# Mutating a helical minibinder against V-type ATP synthase subunit F

The starting design was a 92-residue, three-helix minibinder that lay across a largely hydrophobic face of its target, V-type ATP synthase subunit F from Thermoprotei.

Target sequence: MKIVVIGDEDTVLAFSVFGVTPVPVNSSSEMLKQFEKYMAERGIGLIVLTENYAKDIEDTINSYRLKKPYPAVIRIPSRRERKRIVLDYSRILKKVIGFRT

Starting design: SRPFRELMRSLRRIARRVYKILNKYLPKLGDKKGRKRMKRELEEVRKEAEGAKRQIKKVVKNMSREQLEELVKNSGGLILVDAVLEWLEENS

A model of the two together, with the target as the first chain:
């Protein structure tokens, strides 16, 4: 069973070392194309979307979730959308490795 | 250095634990019992993840650029355990 992470390059980099497929995109339009592709693909159990782009395609995401119980779709914070509670260690990483806010 | 290598080993172990739990329970997310069992198993991983976060704080000031890049590449388990638990809380 496959797990796919679709989002901005900086966030998907964190998933390069274990059994998930990172899919970097640069816009909500690109995310939508990849989301629909993987929603149609067999063997996908989870699709993870970064919030910075997912927020702009929410109606489409919800449409698929109502029609299909699989794959599961979750949204995670991105650099610009992150809340303190979810990614406290990310703030440390950003500060040290020079990511801009 | 030895503290950095042990931290990377811990982060990779956390990622493997998360990956195994996801594979076990993703087919069962439609079932309330499955979601509850998944949550309990992920909460145990979160305990280990909190330990790793504390270790990051201790060693991050002494990391080279290459070590920081390796840290980021190994941080996916930390991100995912929290994100999936949050999702489970919202959907329980």
């Amino acid at each position: 069973m496959k797990i796919v992470v679709i989002g901005d390059e900086d966030t998907v980099l964190a998933f390069s070392v274990f059994g998930v497929t990172p899919v970097p995109v640069n816009s909500s339009s690109e995310m939508l194309k990849q989301f629909e592709k993987y929603m149609a693909e067999r063997g996908i159990g989870l699709i993870v979307l970064t919030e910075n782009y997912a927020k702009d395609i929410e109606d489409t995401i919800n449409s698929y979730r109502l029609k299909k119980p699989y794959p599961a779709v979750i949204r995670i914070p991105s650099r610009r959308e992150r809340k303190r509670i979810v990614l406290d260690y990310s703030r440390i990483l950003k500060k040290v490795i020079g990511f801009r806010t | 250095s030895r503290p950095f290598r042990e931290l990377m080993r811990s982060l990779r172990r956390i990622a493997r634990r998360v990956y195994k739990i996801l594979n076990k329970y993703l087919p069962k997310l439609g079932d309330k019992k499955g979601r509850k069992r998944m949550k309990r198993e992920l909460e145990e991983v979160r305990k280990e993840a909190e330990g790793a976060k504390r270790q990051i704080k201790k060693v991050v000031k002494n990391m080279s650029r290459e070590q920081l890049e390796e840290l980021v590449k190994n941080s996916g388990g930390l991100i995912l355990v929290d994100a999936v638990l949050e999702w489970l809380e919202e959907n329980s």

Binder helix 1 covered target M1, I3, F18 and L46, and the following loop reached target Y70. Helix 3 ran past target F15, I74 and Y89, while helix 2 touched target I92. Below, residues belong to the binder unless marked as the target's. All structures and effects are model predictions, untested by experiment.

## K73Q + L80M

In helix 3, K73 had rested against target L13, and L80 against target F15. The mutant gave a predicted gain and became the running best. In a shifted pose, Q73 grazed target A14, while M80 spanned target F15 and I74. Flexible methionine may have suited this hydrophobic patch, though neither mutation was tried alone.

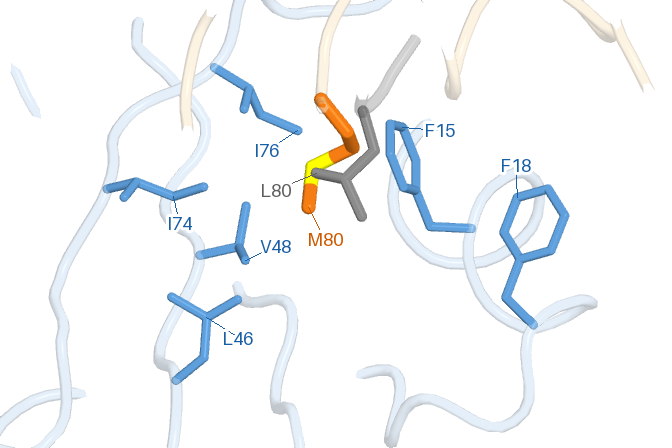
L80M, with the old side chain gray, the new one orange, and target residues including F15 and I74 blue. These views use one predicted model apiece and draw its polar contacts as dashes; the discussion ignores those that don't recur across predictions.

## R46Y

R46, in helix 2, had no lasting contact with the target. With tyrosine there, predicted affinity was much lower. The complex could not be modelled reliably, so contacts offered no explanation.

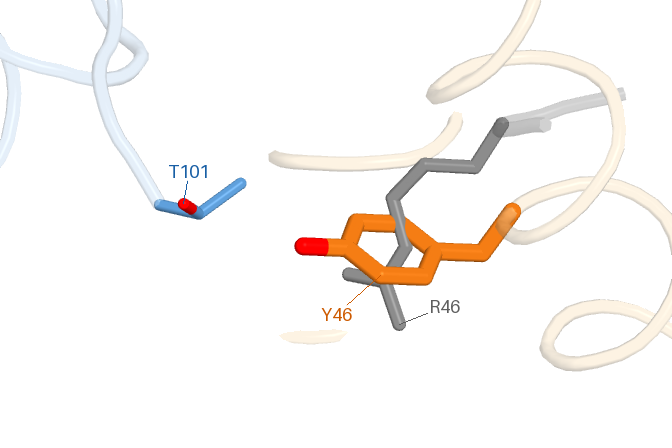
R46Y, shown with target T101.

## R65A + E69L + Q73N

On helix 3, R65 had no regular partner, E69 formed salt bridges with target R79 and K83, and Q73 grazed target A14. The result was a large predicted loss. A65 stayed clear and N73 hydrogen-bonded to target R79, but L69 only brushed that arginine. Losing the charge pairing was a likely cause.

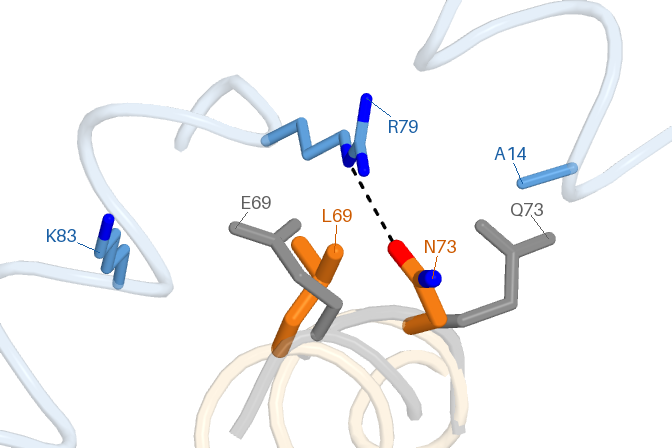
Q73N and E69L with target A14, R79 and K83.

## A15V + E90R

A15 in helix 1 had touched target F18, and E90 in helix 3 formed a salt bridge with target R65. This mutant was expected to be a much weaker binder. No dependable pose emerged; repulsion between the arginines or crowding by valine could have contributed.

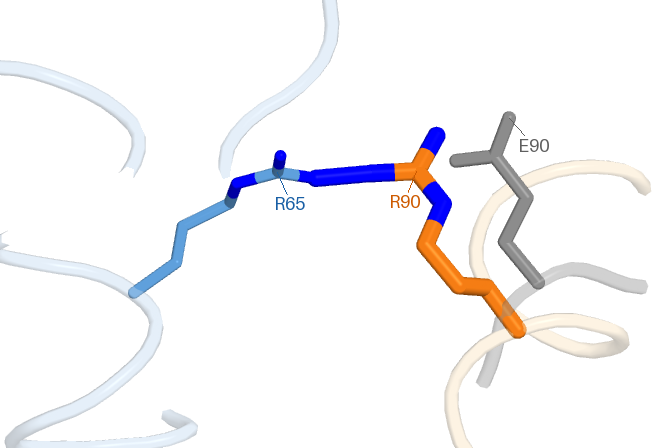
E90R, shown with target R65.

## L22S + G30H + I56L

L22 in helix 1 had nestled against target I3 and L46, loop residue G30 skimmed target Y70, and I56 in helix 2 met target Y89. Predicted affinity fell sharply, and the binder's placement was uncertain. Small, polar serine may have left hydrophobic surface uncovered, though the other mutations could share the blame.

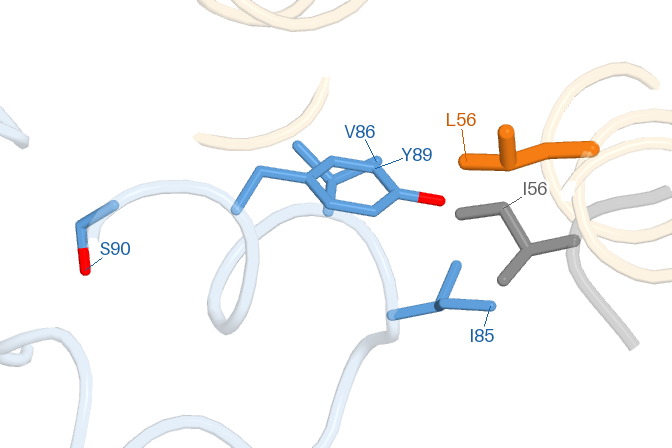
I56L with target I85, V86, Y89 and S90.

## R46L + V60I + N91Y

In helix 2, R46 lacked a partner and V60 touched target S90; near the binder's end, N91 brushed target R65. A large predicted loss followed. L46 remained unengaged, I60 skimmed target L87 and Y89, and Y91 hydrogen-bonded to target R65. The binder moved and broke the salt bridge from E69 to target R79, possibly outweighing the new bond.

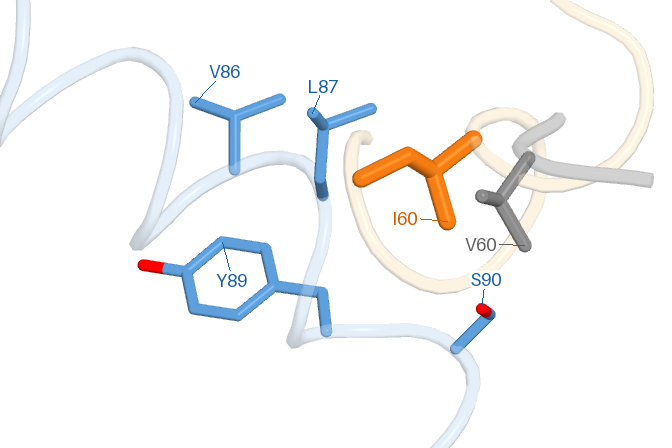
V60I with target V86, L87, Y89 and S90.

## L26I + L29Y + Q73A

L26 in helix 1 had sat among target M1, I3, G45 and L46. The backbone of loop residue L29 hydrogen-bonded to target Y70, and Q73 grazed target A14. Predicted affinity was far lower. In the altered pose, I26 took over the backbone bond but left target I3 and L46, while Y29 and A73 made only glancing contacts. Poorer hydrophobic packing may have been responsible.

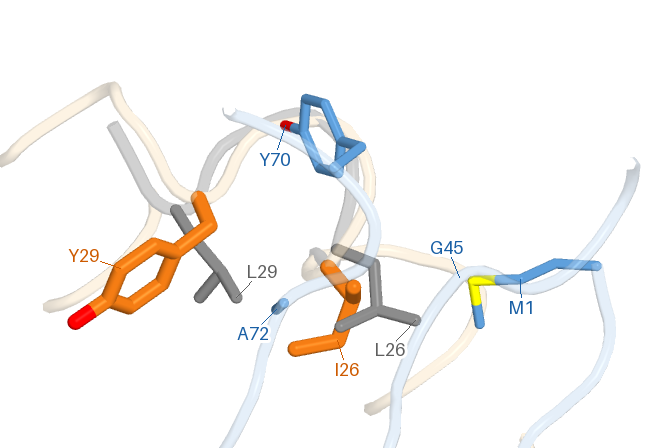
L26I and L29Y with target M1, G45 and Y70, the old binder overlaid on the new pose.

## N23M

N23, in helix 1, had made no persistent target contact. Methionine raised predicted affinity, and this mutant became the running best. M23 lightly touched target M1 and I3, probably extending the nonpolar face formed by binder L22 and L26.

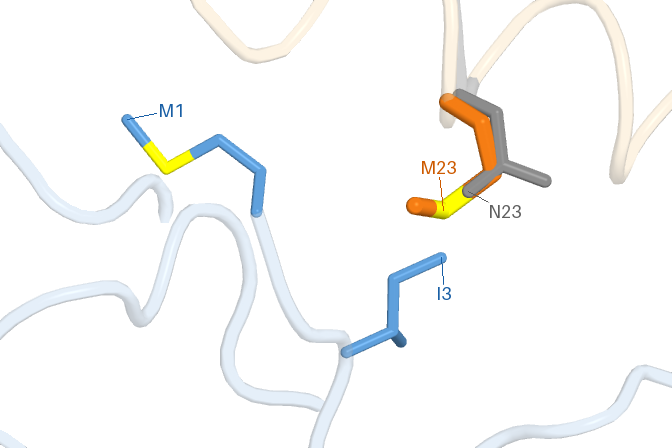
N23M with target M1 and I3.

## E69K

This mutation reversed the charge of E69, the partner of target R79 and K83. The predicted loss was large. K69 lay against target Y89 instead, and the binder shifted, losing the contact between L22 and target L46. Together with the earlier E69L mutant, this suggested that the basic patch favored an acidic partner.

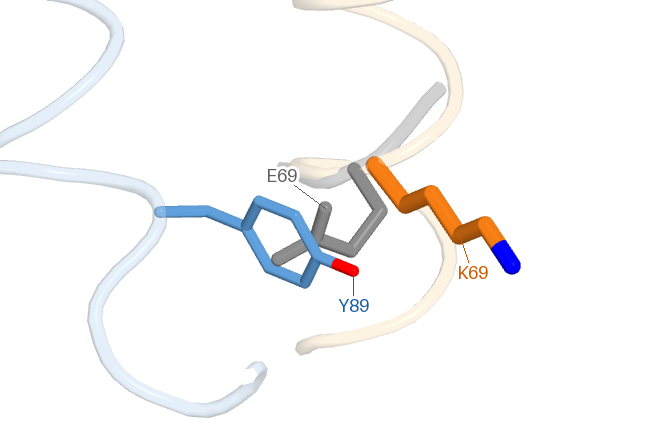
E69K with target Y89, the old binder overlaid on the new pose.

## G30R + V60I + S75V

G30 in the loop had only skimmed target Y70, as V60 did target L87, and S75 in helix 3 did target R82 and V86. Expected to be a much stronger binder, the mutant became the running best. R30, I60 and V75 settled against target Y70, S90 and V86, respectively. New hydrogen bonds joined the V72 backbone to target R82 and Q73 to target R79. Larger side chains plausibly filled gaps, but their contributions could not be separated.

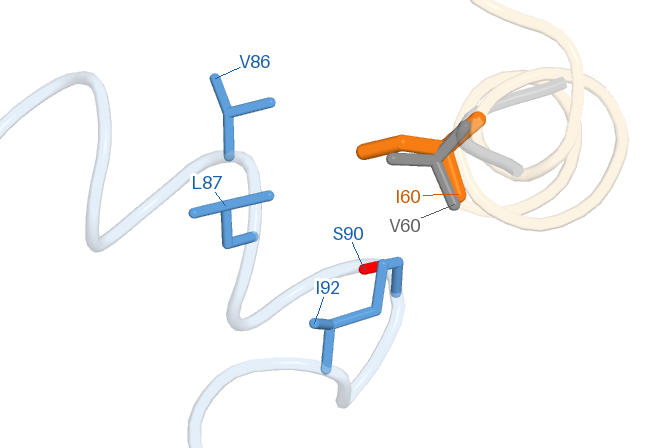
V60I with target V86, L87, S90 and I92.

## I79Y + W87V

On helix 3, I79 had fitted among target F15, I76, P77 and R82, while W87 covered target Y70, A72 and I74. Predicted affinity dropped steeply, and no trustworthy pose was found. Tyrosine may have overfilled the first site, or valine underfilled the second.

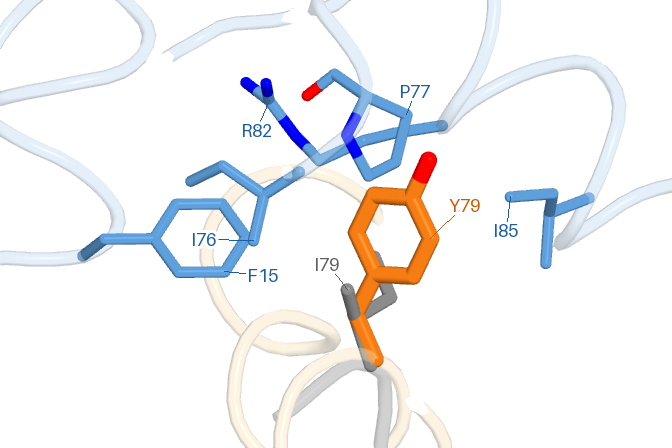
I79Y overlaid on the earlier design's pose, with target F15, I76, P77 and R82.

## A15S + K53R

A15 had been in light contact with target F18, and K53 in helix 2 lay along target Y89. The pair produced a large predicted loss. Locally the fit looked closer, with S15 against target F18 and R53 hydrogen-bonded to target Y89. The cost may have arisen elsewhere, as R16 left target F18 and Q73 left target R79.

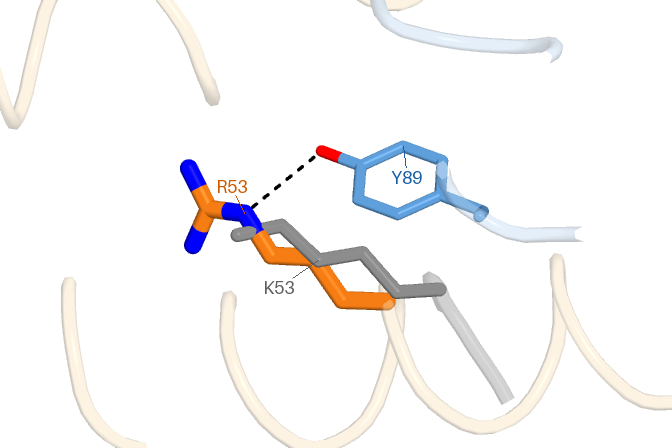
K53R, shown with target Y89.

## K57L + V72Y + M80V

K57 in helix 2 had touched target S90. In helix 3, V72 engaged target R82 and K83, and M80 spanned target F15 and I74. A much weaker binder was expected. The complex rearranged, with L57 on target I97 and F99, Y72 on target R79, I92 and L93, and V80 scarcely reaching target F15. The new contacts apparently did not repay the lost packing.

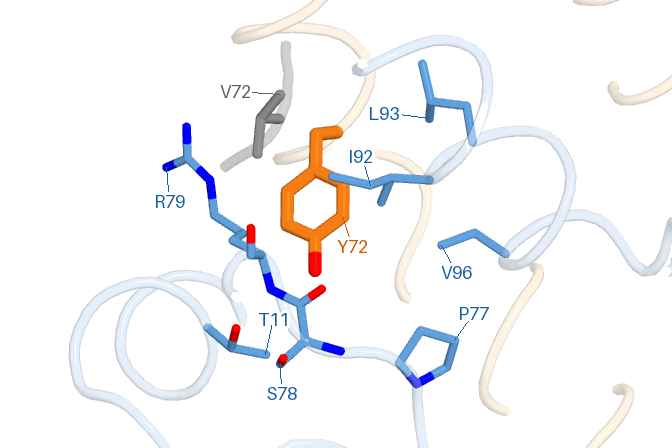
V72Y with target residues including R79, I92 and L93.

## Y19F + K53R

Y19 in helix 1 had lain among target I3, V17, F18 and V20, hydrogen-bonding to the backbone of target F15; K53 touched target Y89. Predicted affinity was lower. F19 kept similar packing but lacked the hydroxyl for that bond, and R53 only grazed target Y89. Either change might explain the loss.

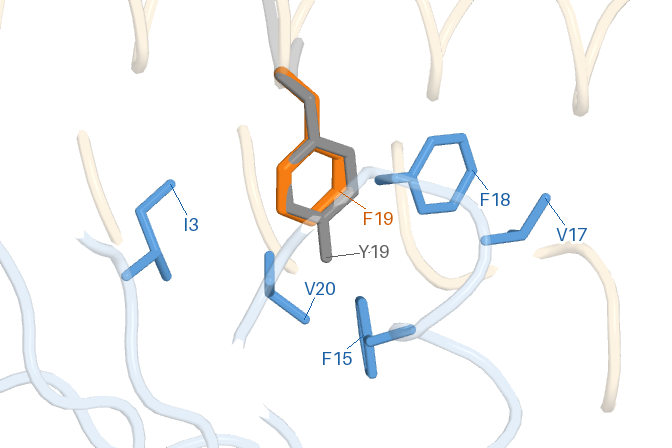
Y19F with target I3, F15, V17, F18 and V20.

## L26I + I56T + M80F

L26 had occupied the patch around target I3, I56 met target Y89, and M80 touched target F15 and I74. The mutations brought a large predicted loss. I26 and T56 kept their partners, while F80 reached target F15, V48 and I76. Hydrogen bonds from V72 to target R82 and Q73 to target R79 disappeared, perhaps because the rigid ring disturbed helix 3.

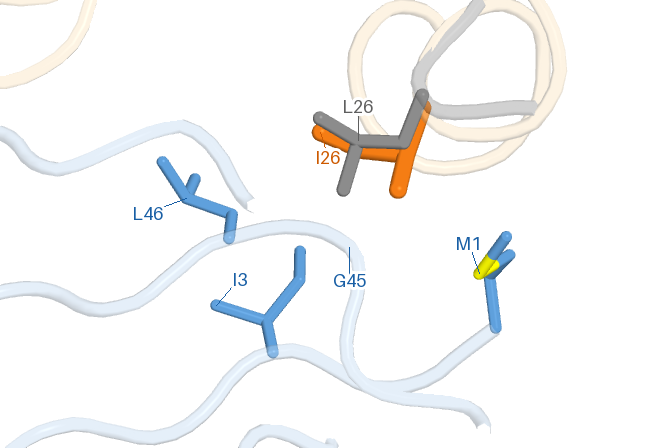
L26I with target M1, I3, G45 and L46.

## L29F

L29 had held target Y70 through both packing and a backbone hydrogen bond. With phenylalanine, the design was expected to be a weaker binder. F29 kept both interactions and added target A72, so the contacts did not explain the loss.

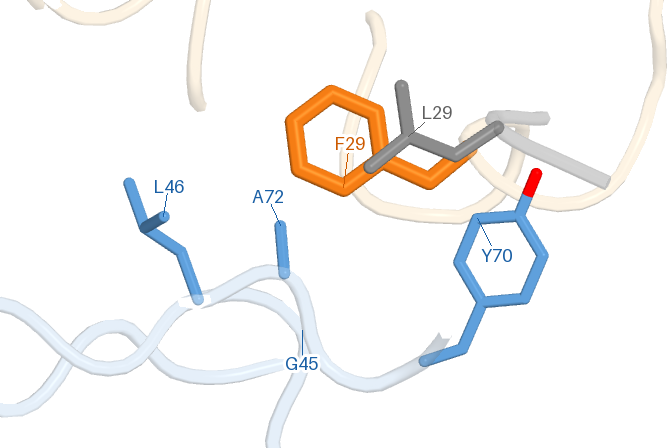
L29F with target G45, L46, Y70 and A72.

## K53R + V75Q + A83I

K53 had rested on target Y89 and V75 on target V86, while A83 in helix 3 brushed target I74. Predicted affinity came out much lower. The binder moved, leaving R53 unpartnered, Q75 on target Y89 and I83 on target I76. Polar glutamine may have suited target V86 poorly, or isoleucine may have crowded the interface.

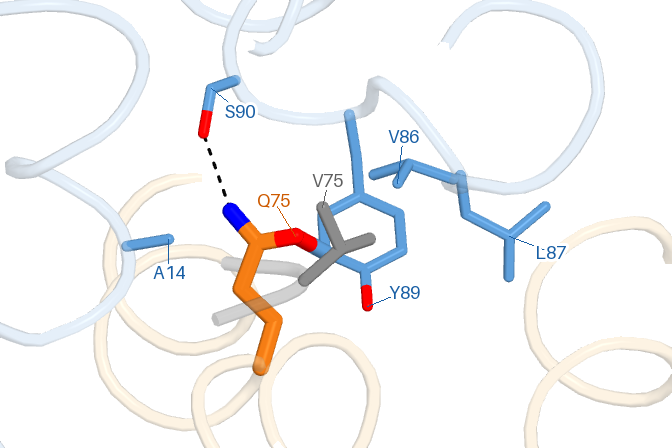
V75Q with target residues including V86 and Y89.

## I60R

I60 had leaned on target S90. Arginine gave a predicted loss. R60 merely skimmed target V86 and L87, and Q73 lost its hydrogen bond to target R79. A long, charged side chain probably matched these nonpolar neighbors less well.

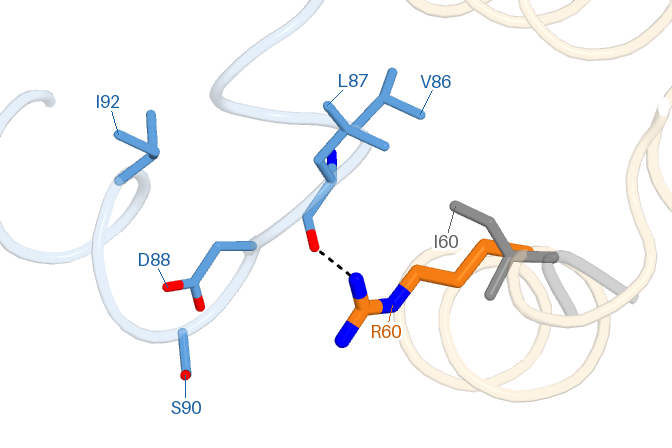
I60R with target residues including V86, L87 and S90.

## L29V

This mutation shortened L29, the loop residue against target Y70. Predicted affinity was essentially unchanged, and the running best was kept. V29 still touched target Y70 without the backbone hydrogen bond, and K57 gained target Y89. The bond therefore seemed dispensable.

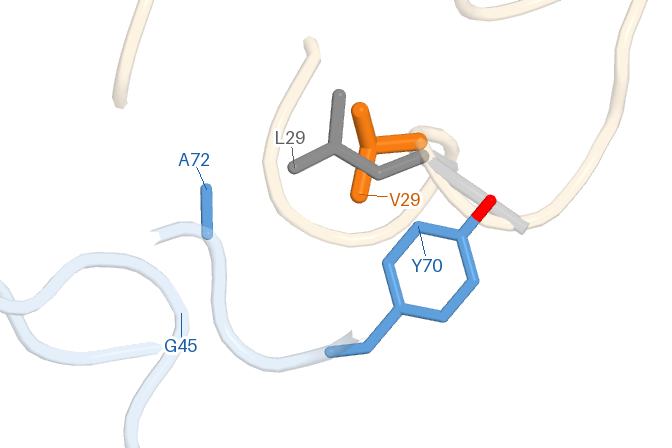
L29V with target G45, Y70 and A72.

## N23M + G30R + V60I + K73Q + S75V + L80M

The best design overall came from the G30R + V60I + S75V mutant, which also carried K73Q + L80M and N23M. Its interface was confidently modelled, and its predicted affinity was far higher than the starting design's.

Final design: SRPFRELMRSLRRIARRVYKILMKYLPKLRDKKGRKRMKRELEEVRKEAEGAKRQIKKVIKNMSREQLEELVQNVGGLIMVDAVLEWLEENS

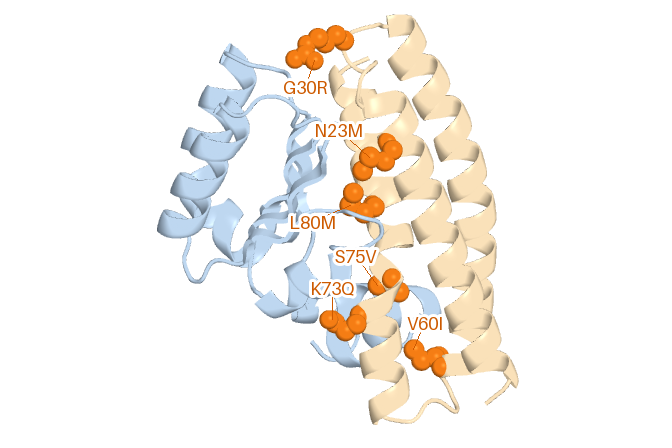
The final complex, with the target pale blue, the binder pale orange and side chains that differ from the start as orange spheres.

## What this target wants from a binder

The predictions favored hydrophobic cover for target M1, I3 and L46, supplied by binder Y19, L22, M23 and L26. Methionine at 23 was the only gain traced to a single mutation. On helix 3, they favored keeping aliphatic I79, flexible M80 and aromatic W87 over the surface around target F15 and I74. R30, I60 and V75, which firmed up loose contacts, were favored as a group.

The target's basic stretch appeared to want an acid at binder position 69, paired with target R79 and K83, and supported by hydrogen bonds from Q73 and the V72 backbone. Position 29 accepted either leucine or valine.

Single mutations argued against lysine at 69, tyrosine at 46, arginine at 60 and phenylalanine at 29. K53R, L26I and valine or phenylalanine at 80 appeared only in losing combinations, so the case against each was less certain. Overall, the predictions favored filling gaps while preserving the existing packing and salt bridges, and avoiding new contacts that came at their expense.